Nanobody swaps against a pentatricopeptide repeat protein

The target is a pentatricopeptide repeat-containing protein from rosids, or possibly a single domain of it; proteins of this family are built from repeated helix pairs and typically bind RNA. The patch considered here poses a mixed chemical problem. Its helices present Trp78, Gln79, Asp82, Glu85, Asn86, Glu87, Tyr97, Phe116 and Lys119, and its loops add Cys89, Met90, Glu91, Met120 and Pro121. Acidic groups therefore lie among aromatic and greasy ones, with a lysine at one side. A binder has to satisfy the charges without giving up contact with the flat, oily surfaces.

The binder is a nanobody, and its residues are numbered sequentially along the chain, not by an antibody scheme. Structures and rankings alike were computed from models; nothing here was measured, and whether any of these designs really binds is unknown.

Target sequence: MYSQCGSVEGLIRVFGEMPDRNVLTWMALVNGLPVHGRIQEALRVSNEMRESGLRPDHITFCGVLVACSHGGLVAEGWQVFDRIENEYCMEPTVEHYGCMVDLIGRAGLIKETFEFVEKMPIRPNAVIWRTLLGES

Starting nanobody: QVQLQESGGGLVQAGGSLRLSCAASGTISSIYRIGWYRQAPGKERELVAGIPSDGSPSYADSVKSRFTISRDNAKNTVYLQMNSLKPEDTAVYYCAAKLDYGSAAKYWGQGTQVTVSS

Folding the sequences together gives this model.
């Protein structure tokens, strides 16, 4: 199908035409748009999902944080990360922490990145350590 | 140092209500967020509600609309009003304080038992 050249465009069109938008369609957009370089659109769709009252799952938050990391959007990334626990009472996963390490480290905030990893309530995985070493 | 003391637990019939209290003392100006957690036998502890120092409360989906968290700044006390209680709400309830963003909750109360009978 359009996966070779236009699958994201087709998904966006279908989403806009659907009379009932379900959580799986929202999640597909939020996770697909950053892969295709559509960072600001991914954030807009994420915000629309939030405003519609749908609860994101852990995977959807991961997609939003990946978008923030690729776009260098440090303040937005912190806001999204904070929402996981403070708005939705979900526990951030090691993958969410990894996204934040990548985001703040790429921004050159090396001391803050080490402090964040040190304060994490869960054990960093190999990906987090690899990211941290690459940024320092 | 922050010290937290829970009270208000007990036995209640399904459909009933309880109000838990979490009294804070010590260096309470350092608290970023107070959260209510619960742990049922054989299950992992879970966050059910939280209130940051600037007053925007949040709730787990399982308790939304039934539980309300609030703060009385004059008494340095956070409350959890629990309405329409179900047997699934049976757990030890803990309040805990986070001192900064992105960190683990650092100070914990001793817990208060809530038992909901059918």
């Amino acid at each position: 199908m359009y996966s070779q050249c236009g699958s994201v465009e087709g998904l966006i069109r279908v989403f806009g035409e659907m009379p009932d938008r379900n959580v799986l369609t929202w999640m597909a957009l939020v996770n697909g748009l950053p892969v295709h370089g559509r960072i600001q659109e991914a954030l807009r769709v994420s915000n629309e999902m939030r405003e519609s009252g749908l609860r994101p799952d852990h995977i959807t938050f991961c997609g939003v944080l990946v978008a923030c990391s690729h776009g260098g959007l440090v303040a937005e990334g912190w806001q999204v990360f904070d929402r996981i626990e403070n708005e939705y009472c979900m526990e951030p996963t090691v993958e969410h922490y990894g996204c934040m390490v990548d985001l703040i480290g790429r921004a050159g905030l090396i001391k803050e990145t080490f402090e964040f990893v040190e304060k994490m309530p869960i054990r960093p995985n190999a990906v987090i350590w690899r990211t941290l070493l690459g940024e320092s | 140092q922050v010290q937290l003391q829970e009270s208000g637990g007990g036995l209640v019939q399904a459909g009933g209500s309880l109000r838990l209290s979490c009294a804070a003392s010590g260096t309470i100006s350092s608290i970023y967020r107070i959260g209510w957690y619960r742990q049922a036998p054989g299950k992992e502890r879970e966050l059910v509600a939280g209130i940051p120092s600037d007053g925007s409360p949040s709730y787990a989906d399982s308790v939304k609309s039934r539980f309300t968290i609030s703060r009385d700044n004059a008494k340095n006390t956070v409350y959890l009003q629990m309405n329409s209680l179900k047997p699934e709400d049976t757990a030890v309830y803990y309040c805990a304080a986070k001192l900064d963003y992105g960190s683990a909750a650092k100070y914990w109360g001793q817990g208060t038992q809530v038992t909901v009978s059918s």

The starting design was the first incumbent. Its modelled placement on the target was too uncertain to assign contacts to any residue.

1. The first candidate carried one swap in CDR1, Arg33 to Asp, and it ranked worse than the incumbent. Neither the old arginine nor the new aspartate could be placed reliably against the target, so no contact accounts for the result. The swap replaces a positive charge with a negative one, and repulsion from a patch rich in acids may have contributed. Arg33 stayed.

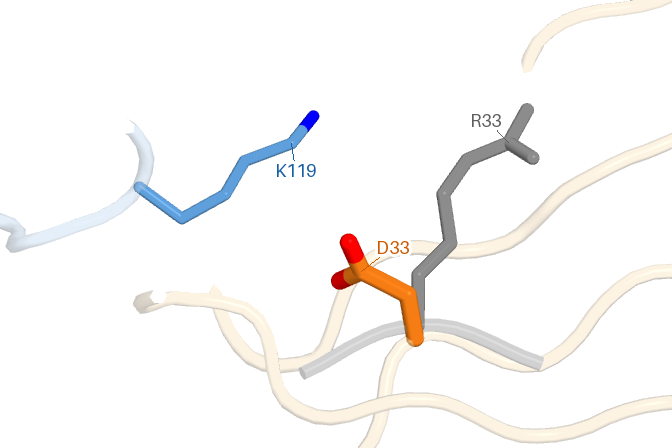
Arg33 to Asp in close-up, with the old side chain gray, the new one orange and the target's Lys119 blue; the old binder is laid onto the new pose. The close-ups each come from a single predicted structure, whose polar contacts are dashed; some don't hold up in repeat predictions, and the text doesn't count them.

2. In CDR2, Gly50 to Asp was the next swap, and it was predicted to diminish binding. Glycine has no side chain, while aspartate brings both bulk and a negative charge. Again the models gave no dependable position for either version, so the contacts are silent on the cause. An added acid could plausibly be unwelcome near so many target acids. The incumbent was unchanged.

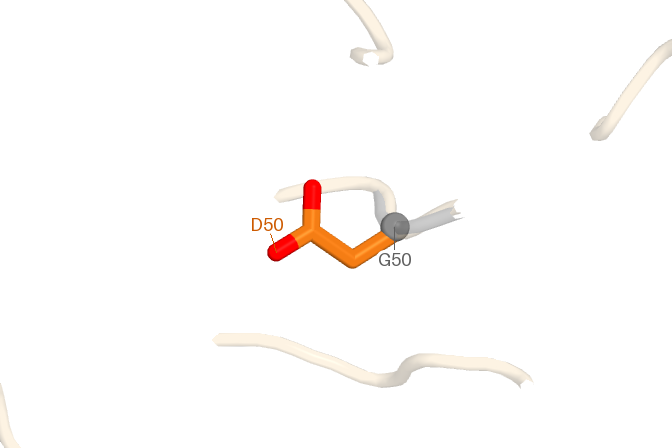
Gly50 to Asp in close-up, with the old binder laid onto the new pose and no target residue close enough to be drawn.

3. Asp100 to Met, in CDR3, ranked worse as well. This swap removes a negative charge and puts a longer, greasy side chain in its place. Neither residue had a trustworthy position at the interface, before or after. Losing an acid might have seemed helpful against an acidic patch, but the prediction went the other way, and the models do not show why. Asp100 was retained.

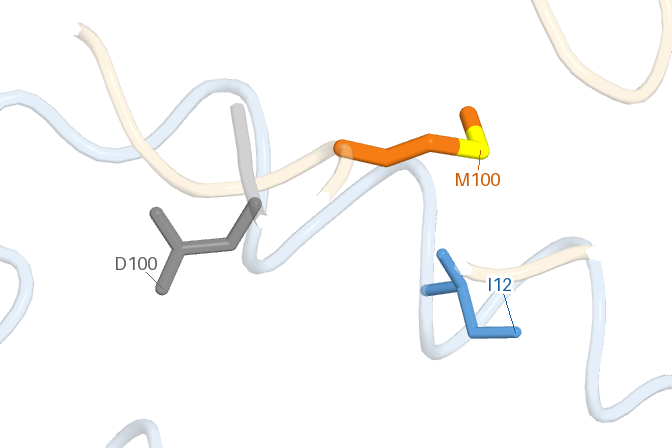
Asp100 to Met in close-up beside the target's Ile12, with the old binder laid onto the new pose.

4. Two neighbouring CDR2 swaps came together, Ser58 to Thr and Tyr59 to Trp, and the pair was predicted to diminish binding. The first adds a methyl group and keeps the hydroxyl; the second exchanges one aromatic ring for a larger one. With no reliable placement on either side of the comparison, there are no contacts to weigh, and the result cannot be divided between the two. Both original residues were kept.

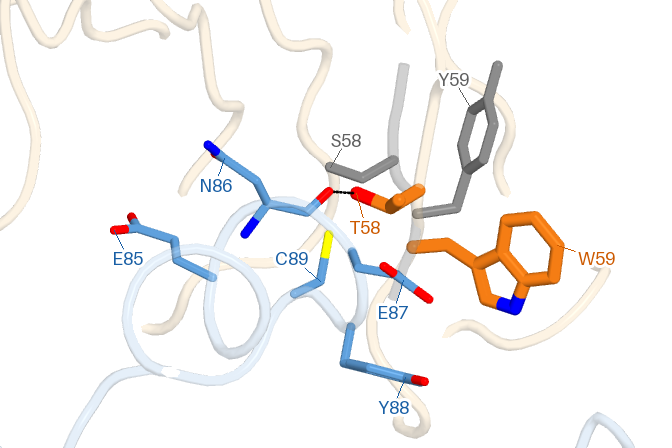
Ser58 to Thr and Tyr59 to Trp in close-up, near the target's Glu85, Asn86, Glu87, Tyr88 and Cys89.

5. CDR3 then received Lys98 to Tyr with Tyr101 to Ser, and this candidate also ranked worse. One swap takes away a positive charge, the other an aromatic ring. The old and new side chains were equally hard to place, so no specific contact can be said to have been lost. Giving up a positive charge before an acidic patch is a plausible cost, though the two effects cannot be separated. The starting sequence remained the incumbent.

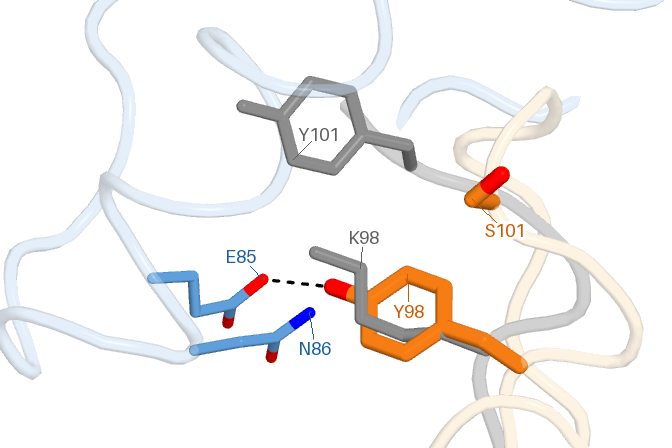
Lys98 to Tyr and Tyr101 to Ser in close-up, with the target's Glu85 and Asn86 and the old binder laid onto the new pose.

6. Ile34 to Val, a CDR1 swap that trims a single carbon, ranked far better and became the new incumbent. The model now settled into a confident pose, yet Val34 itself made no lasting contact with the target. The gain therefore does not come from anything this side chain touches. It may reflect slightly different packing inside the nanobody, but the contacts cannot show that.

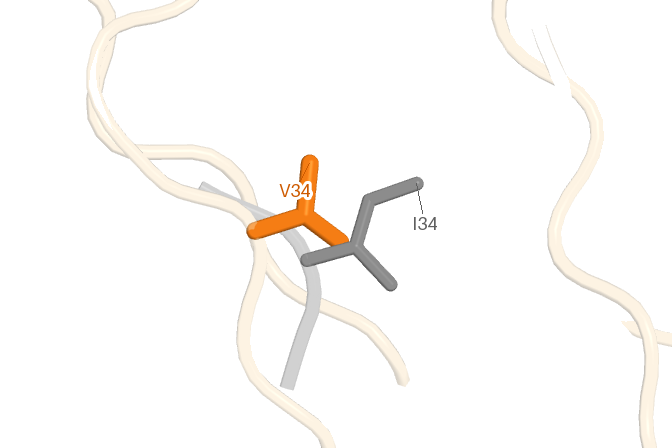
Ile34 to Val in close-up, with no target residue close enough to be drawn.

7. With Val34 in place, Ala105 to Glu in CDR3 was predicted to boost binding, and it was carried forward. Ala105 had already rested against the target's Lys119. Glu105 kept that contact and added a salt bridge to the same lysine, while the binder's framework residue Tyr37 gained contact with the target's Glu91. The likeliest reason is simple charge pairing: a negative side chain now meets a positive one.

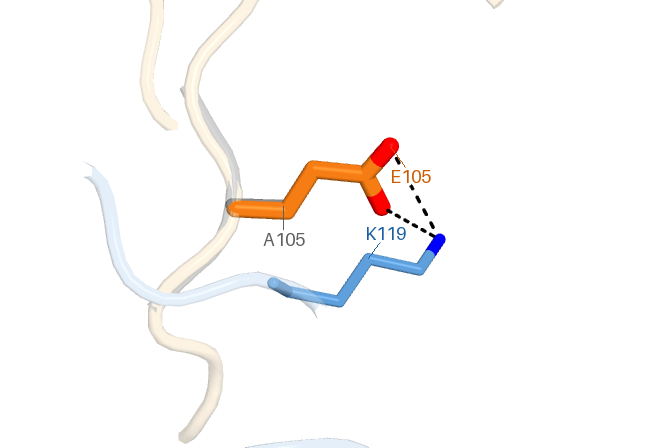
Ala105 to Glu in close-up at the target's Lys119.

8. The neighbouring CDR3 swap, Ala104 to Val, left the ranking about the same, so Ala104 stayed. The alanine sat against the target's Phe116, Lys119 and Met120. Valine held all three and also reached Trp78, Phe81 and Tyr97. A longer contact list did not bring a better prediction here, and the contacts do not say what offset it.

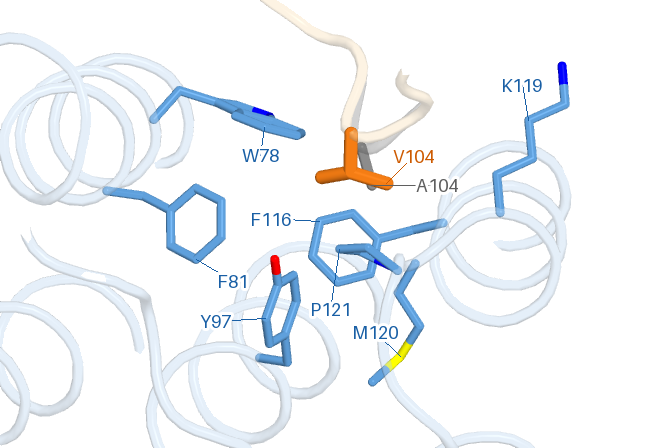
Ala104 to Val in close-up, among the target's Trp78, Phe81, Tyr97, Phe116, Lys119, Met120 and Pro121.

9. Tyr32 to Leu in CDR1 and Tyr59 to Phe in CDR2 were combined, and the modelled interface deteriorated. Tyr32 had hydrogen-bonded to the target's Asp82 and packed against it; Leu32 held nothing steadily. Residue 59 grazed Cys89 in both versions, and Ala104 lost its contact with Lys119. Leucine cannot hydrogen-bond through its side chain, which probably hurt beside an acid, although the pairing leaves Phe59 a possible share. Neither swap was kept.

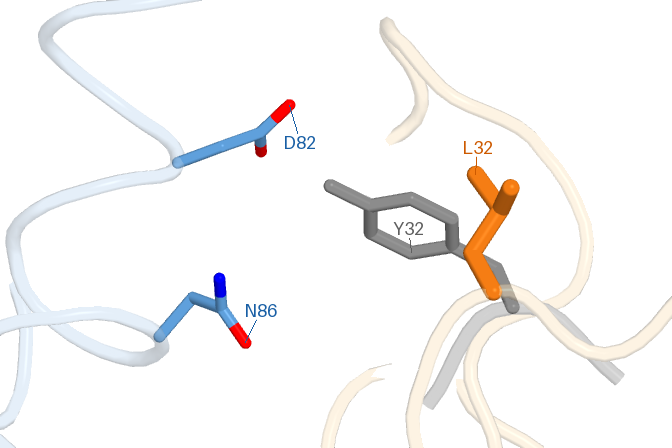
Tyr32 to Leu in close-up, near the target's Asp82 and Asn86.

10. Tyr32 to Phe came with Ser103 to Ile in CDR3, and this candidate ranked far worse. In the incumbent, Tyr32 bonded to and packed on Asp82, while Ser103 made only marginal contact with Trp78. With both swaps made, the confident pose disappeared, leaving no new contacts to read. Phenylalanine keeps the ring but lacks the hydroxyl, so a lost polar partner for Asp82 is one possible cause; Ile103 may be another. The incumbent stood.

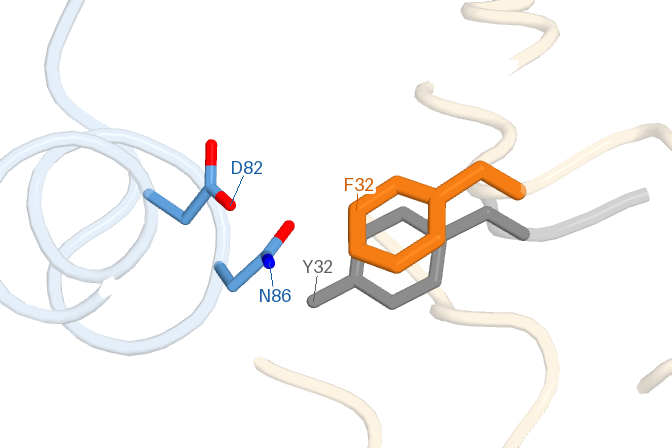
Tyr32 to Phe in close-up, near the target's Asp82 and Asn86.

11. Position 104 was tried again, this time as Ala104 to Trp, and binding was predicted to diminish greatly. The small alanine had nestled against Phe116, Lys119 and Met120. With tryptophan there, the model no longer gave a pose that could be trusted. Since this was the only swap, the drop belongs to it, and the most likely reason is size: a large double ring may not fit where alanine did. Ala104 remained.

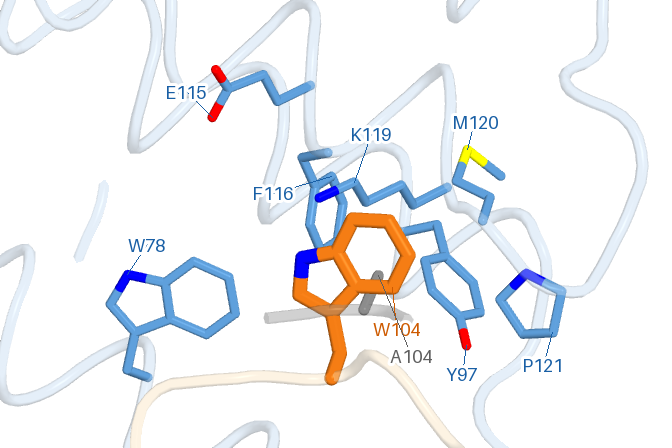
Ala104 to Trp in close-up, with the target's Trp78, Tyr97, Glu115, Phe116, Lys119, Met120 and Pro121.

12. Tyr32 to Lys was paired with Tyr101 to Asn in CDR3, and the candidate ranked far worse. Tyr32 had its hydrogen bond and packing at Asp82. Tyr101 lay against Trp78, Gln79 and Asp82, and its side chain hydrogen-bonded to the backbone of Gln79. Neither replacement could be placed with confidence. A lysine might be expected to suit Asp82, but any such attraction evidently did not make up for two missing aromatic rings. The tyrosines were both retained.

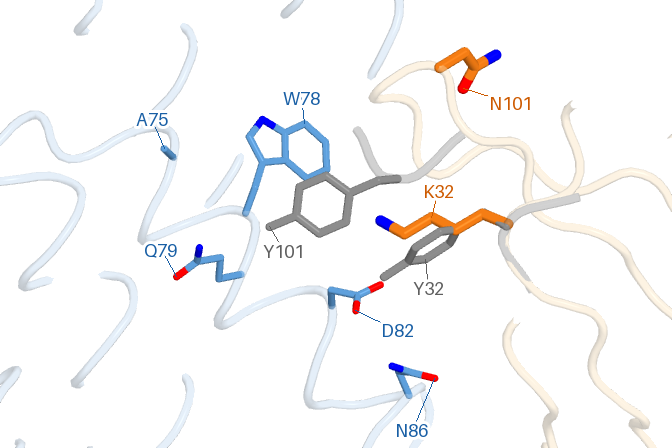
Tyr32 to Lys and Tyr101 to Asn in close-up, with the target's Ala75, Trp78, Gln79, Asp82 and Asn86 and the variant laid onto the earlier design's pose.

13. Two CDR3 lysines changed together, Lys98 to Gly and Lys106 to Arg, and the modelled interface deteriorated severely. Lys98 had formed a salt bridge with the target's Asp82, and Lys106 one with Glu85. The confident pose was lost with the pair. Arginine keeps the positive charge while glycine gives it up, so the missing charge at 98 is the more obvious suspect, but nothing here isolates it. Both lysines stayed.

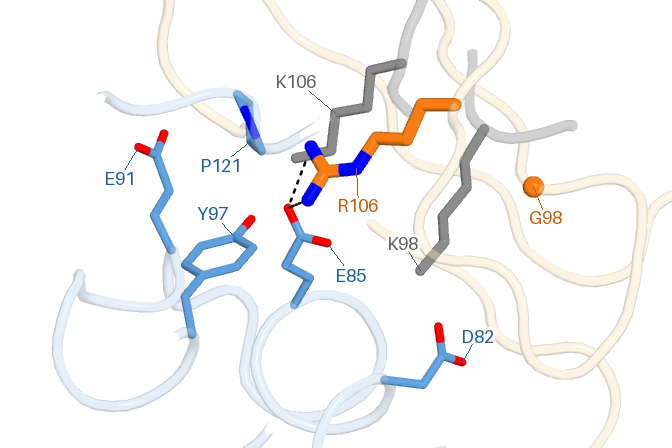
Lys98 to Gly and Lys106 to Arg in close-up, near the target's Asp82, Glu85, Glu91, Tyr97 and Pro121.

14. Gly102 to Arg, at the tip of CDR3, ranked better and was carried forward. Glycine had scarcely met the target's Trp78, whereas Arg102 packed firmly against it. There was a cost, since Tyr101 lost its hydrogen bond to the backbone of Gln79. The gain probably reflects a long, positively charged side chain finding favourable company beside an aromatic one.

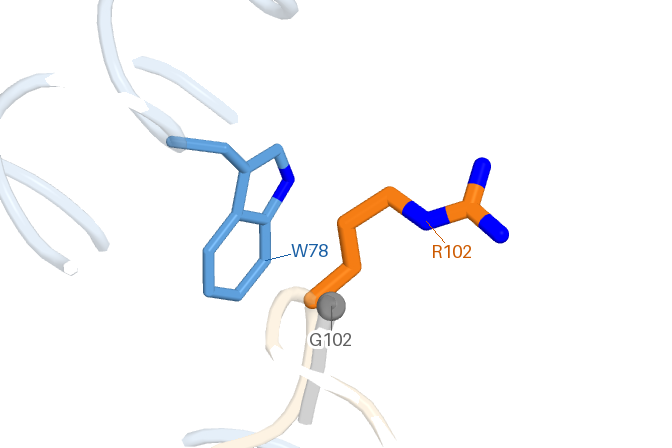
Gly102 to Arg in close-up at the target's Trp78.

15. Ser53 to Asn in CDR2 made no real difference to the ranking, and Ser53 was kept. Neither the serine nor the larger, still polar asparagine held any steady contact with the target. A neutral result is what one would expect from a residue that does not take part in the modelled interface.

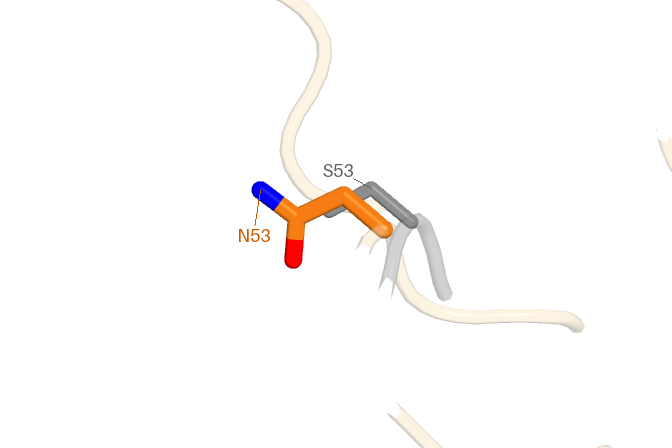
Ser53 to Asn in close-up, with no target residue close enough to be drawn.

16. Arg33 to Pro returned to CDR1, and it ranked far worse. By now the incumbent's Arg33 could be seen packing against the target's Glu85 and Asn86. Pro33 held nothing steadily, and Tyr101, some way along the chain, lost its contact with Asp82. Proline restricts the backbone, so a disturbed loop is a reasonable explanation for damage beyond the swapped residue. The arginine remained.

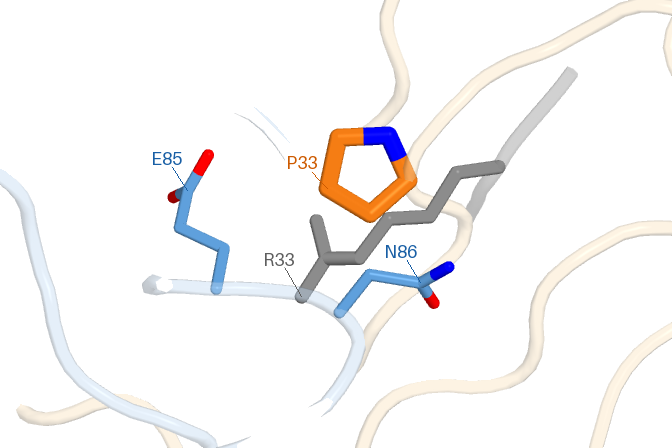
Arg33 to Pro in close-up, near the target's Glu85 and Asn86.

17. Arg33 to Ser in CDR1 came with Lys106 to Tyr in CDR3, and together they were predicted to boost binding, giving a new incumbent. Ser33 kept only a faint touch on Asn86 where arginine had packed on Glu85 and Asn86. At 106, the lysine's salt bridge with Glu85 gave way to a tyrosine that hydrogen-bonded to Glu85 and packed on both it and Pro121. Ser58 lost its hydrogen bond to the backbone of Asn86. Tyrosine's mix of ring and hydroxyl may suit this spot, but the gain belongs to the pair.

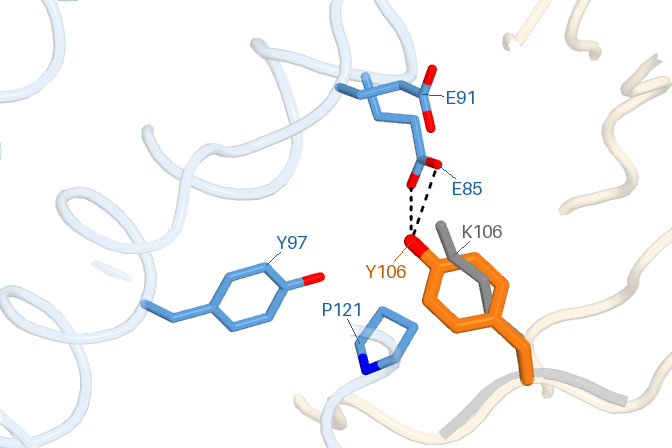
Lys106 to Tyr in close-up, with the target's Glu85, Glu91, Tyr97 and Pro121.

18. Arg102 to Phe revisited the CDR3 tip, and the candidate ranked far worse. Arg102 had packed on the target's Trp78; with phenylalanine the confident pose vanished, so no replacement contact can be described. An aromatic partner for a tryptophan sounds reasonable, yet it was no substitute here. The loss of arginine's positive charge, in a patch with many acids, is a plausible reason. Arg102 stayed.

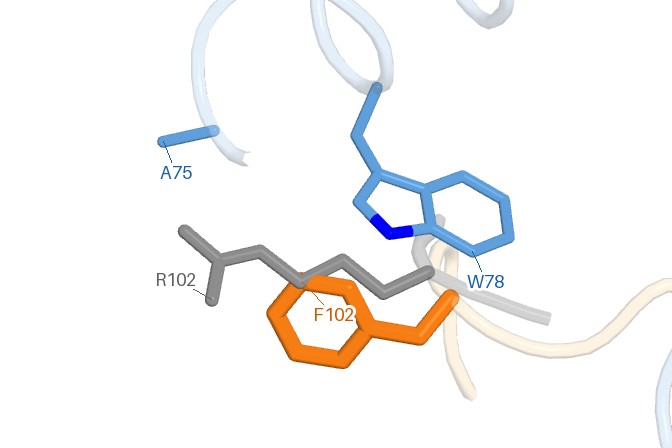
Arg102 to Phe in close-up, with the target's Ala75 and Trp78 and the variant laid onto the earlier design's pose.

The overall best was thus the candidate with Ser33, Val34, Arg102, Glu105 and Tyr106, which ranked far better than the starting design and has a confident predicted interface.

Best design: QVQLQESGGGLVQAGGSLRLSCAASGTISSIYSVGWYRQAPGKERELVAGIPSDGSPSYADSVKSRFTISRDNAKNTVYLQMNSLKPEDTAVYYCAAKLDYRSAEYYWGQGTQVTVSS

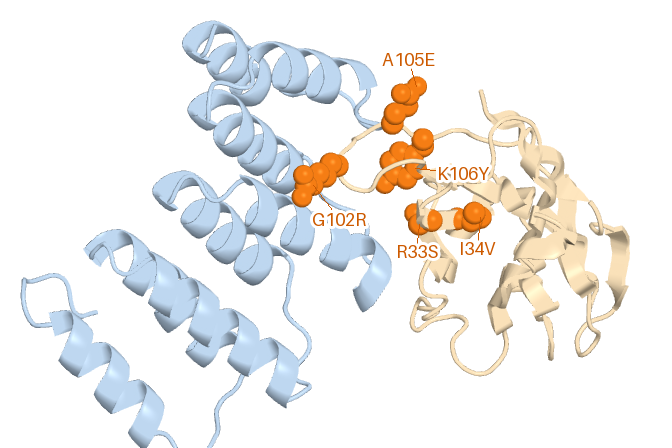
The whole final complex, with the target pale blue, the binder pale orange and the side chains that differ from the start shown as orange spheres.

What the predictions favor for this target is a CDR3 that does most of the work, helped by one CDR1 tyrosine and a few framework contacts. In the best model, Tyr101 and Arg102 cover Trp78, Ala104 sits by Phe116, Lys119 and Met120, Glu105 pairs with Lys119, and Tyr106 serves Glu85 and Pro121. Tyr32 bonds to Asp82, Pro52 touches Asn86, and framework residues Tyr37 and Leu47 reach Glu85, with Leu47 also bonding to Glu91 through its backbone.

The clearest preferences come from single swaps. Position 102 favors a long, positive arginine over glycine or phenylalanine. Position 104 wants a small side chain: valine was neutral, tryptophan very poor. Position 105 favors an acid to meet Lys119, and position 34 favors valine over isoleucine for reasons the contacts do not reveal. At 33, aspartate and proline are best avoided; serine was acceptable alongside Tyr106. Aspartate at 50 and methionine at 100 also ranked worse, while 53 appears indifferent.

Other lessons are less certain because swaps came in pairs. Tyrosine looks worth keeping at 32 and 101, as every replacement tried there ranked worse, always with a companion swap. Lysine at 98 looks similar, although its salt bridge with Asp82 is not among the best model's listed contacts. Tyrosine at 106 is promising but was never tested apart from Ser33. Overall, the predictions favor polar aromatics and well-placed charges, and they warn against assuming that more bulk, more contacts or another aromatic ring will help.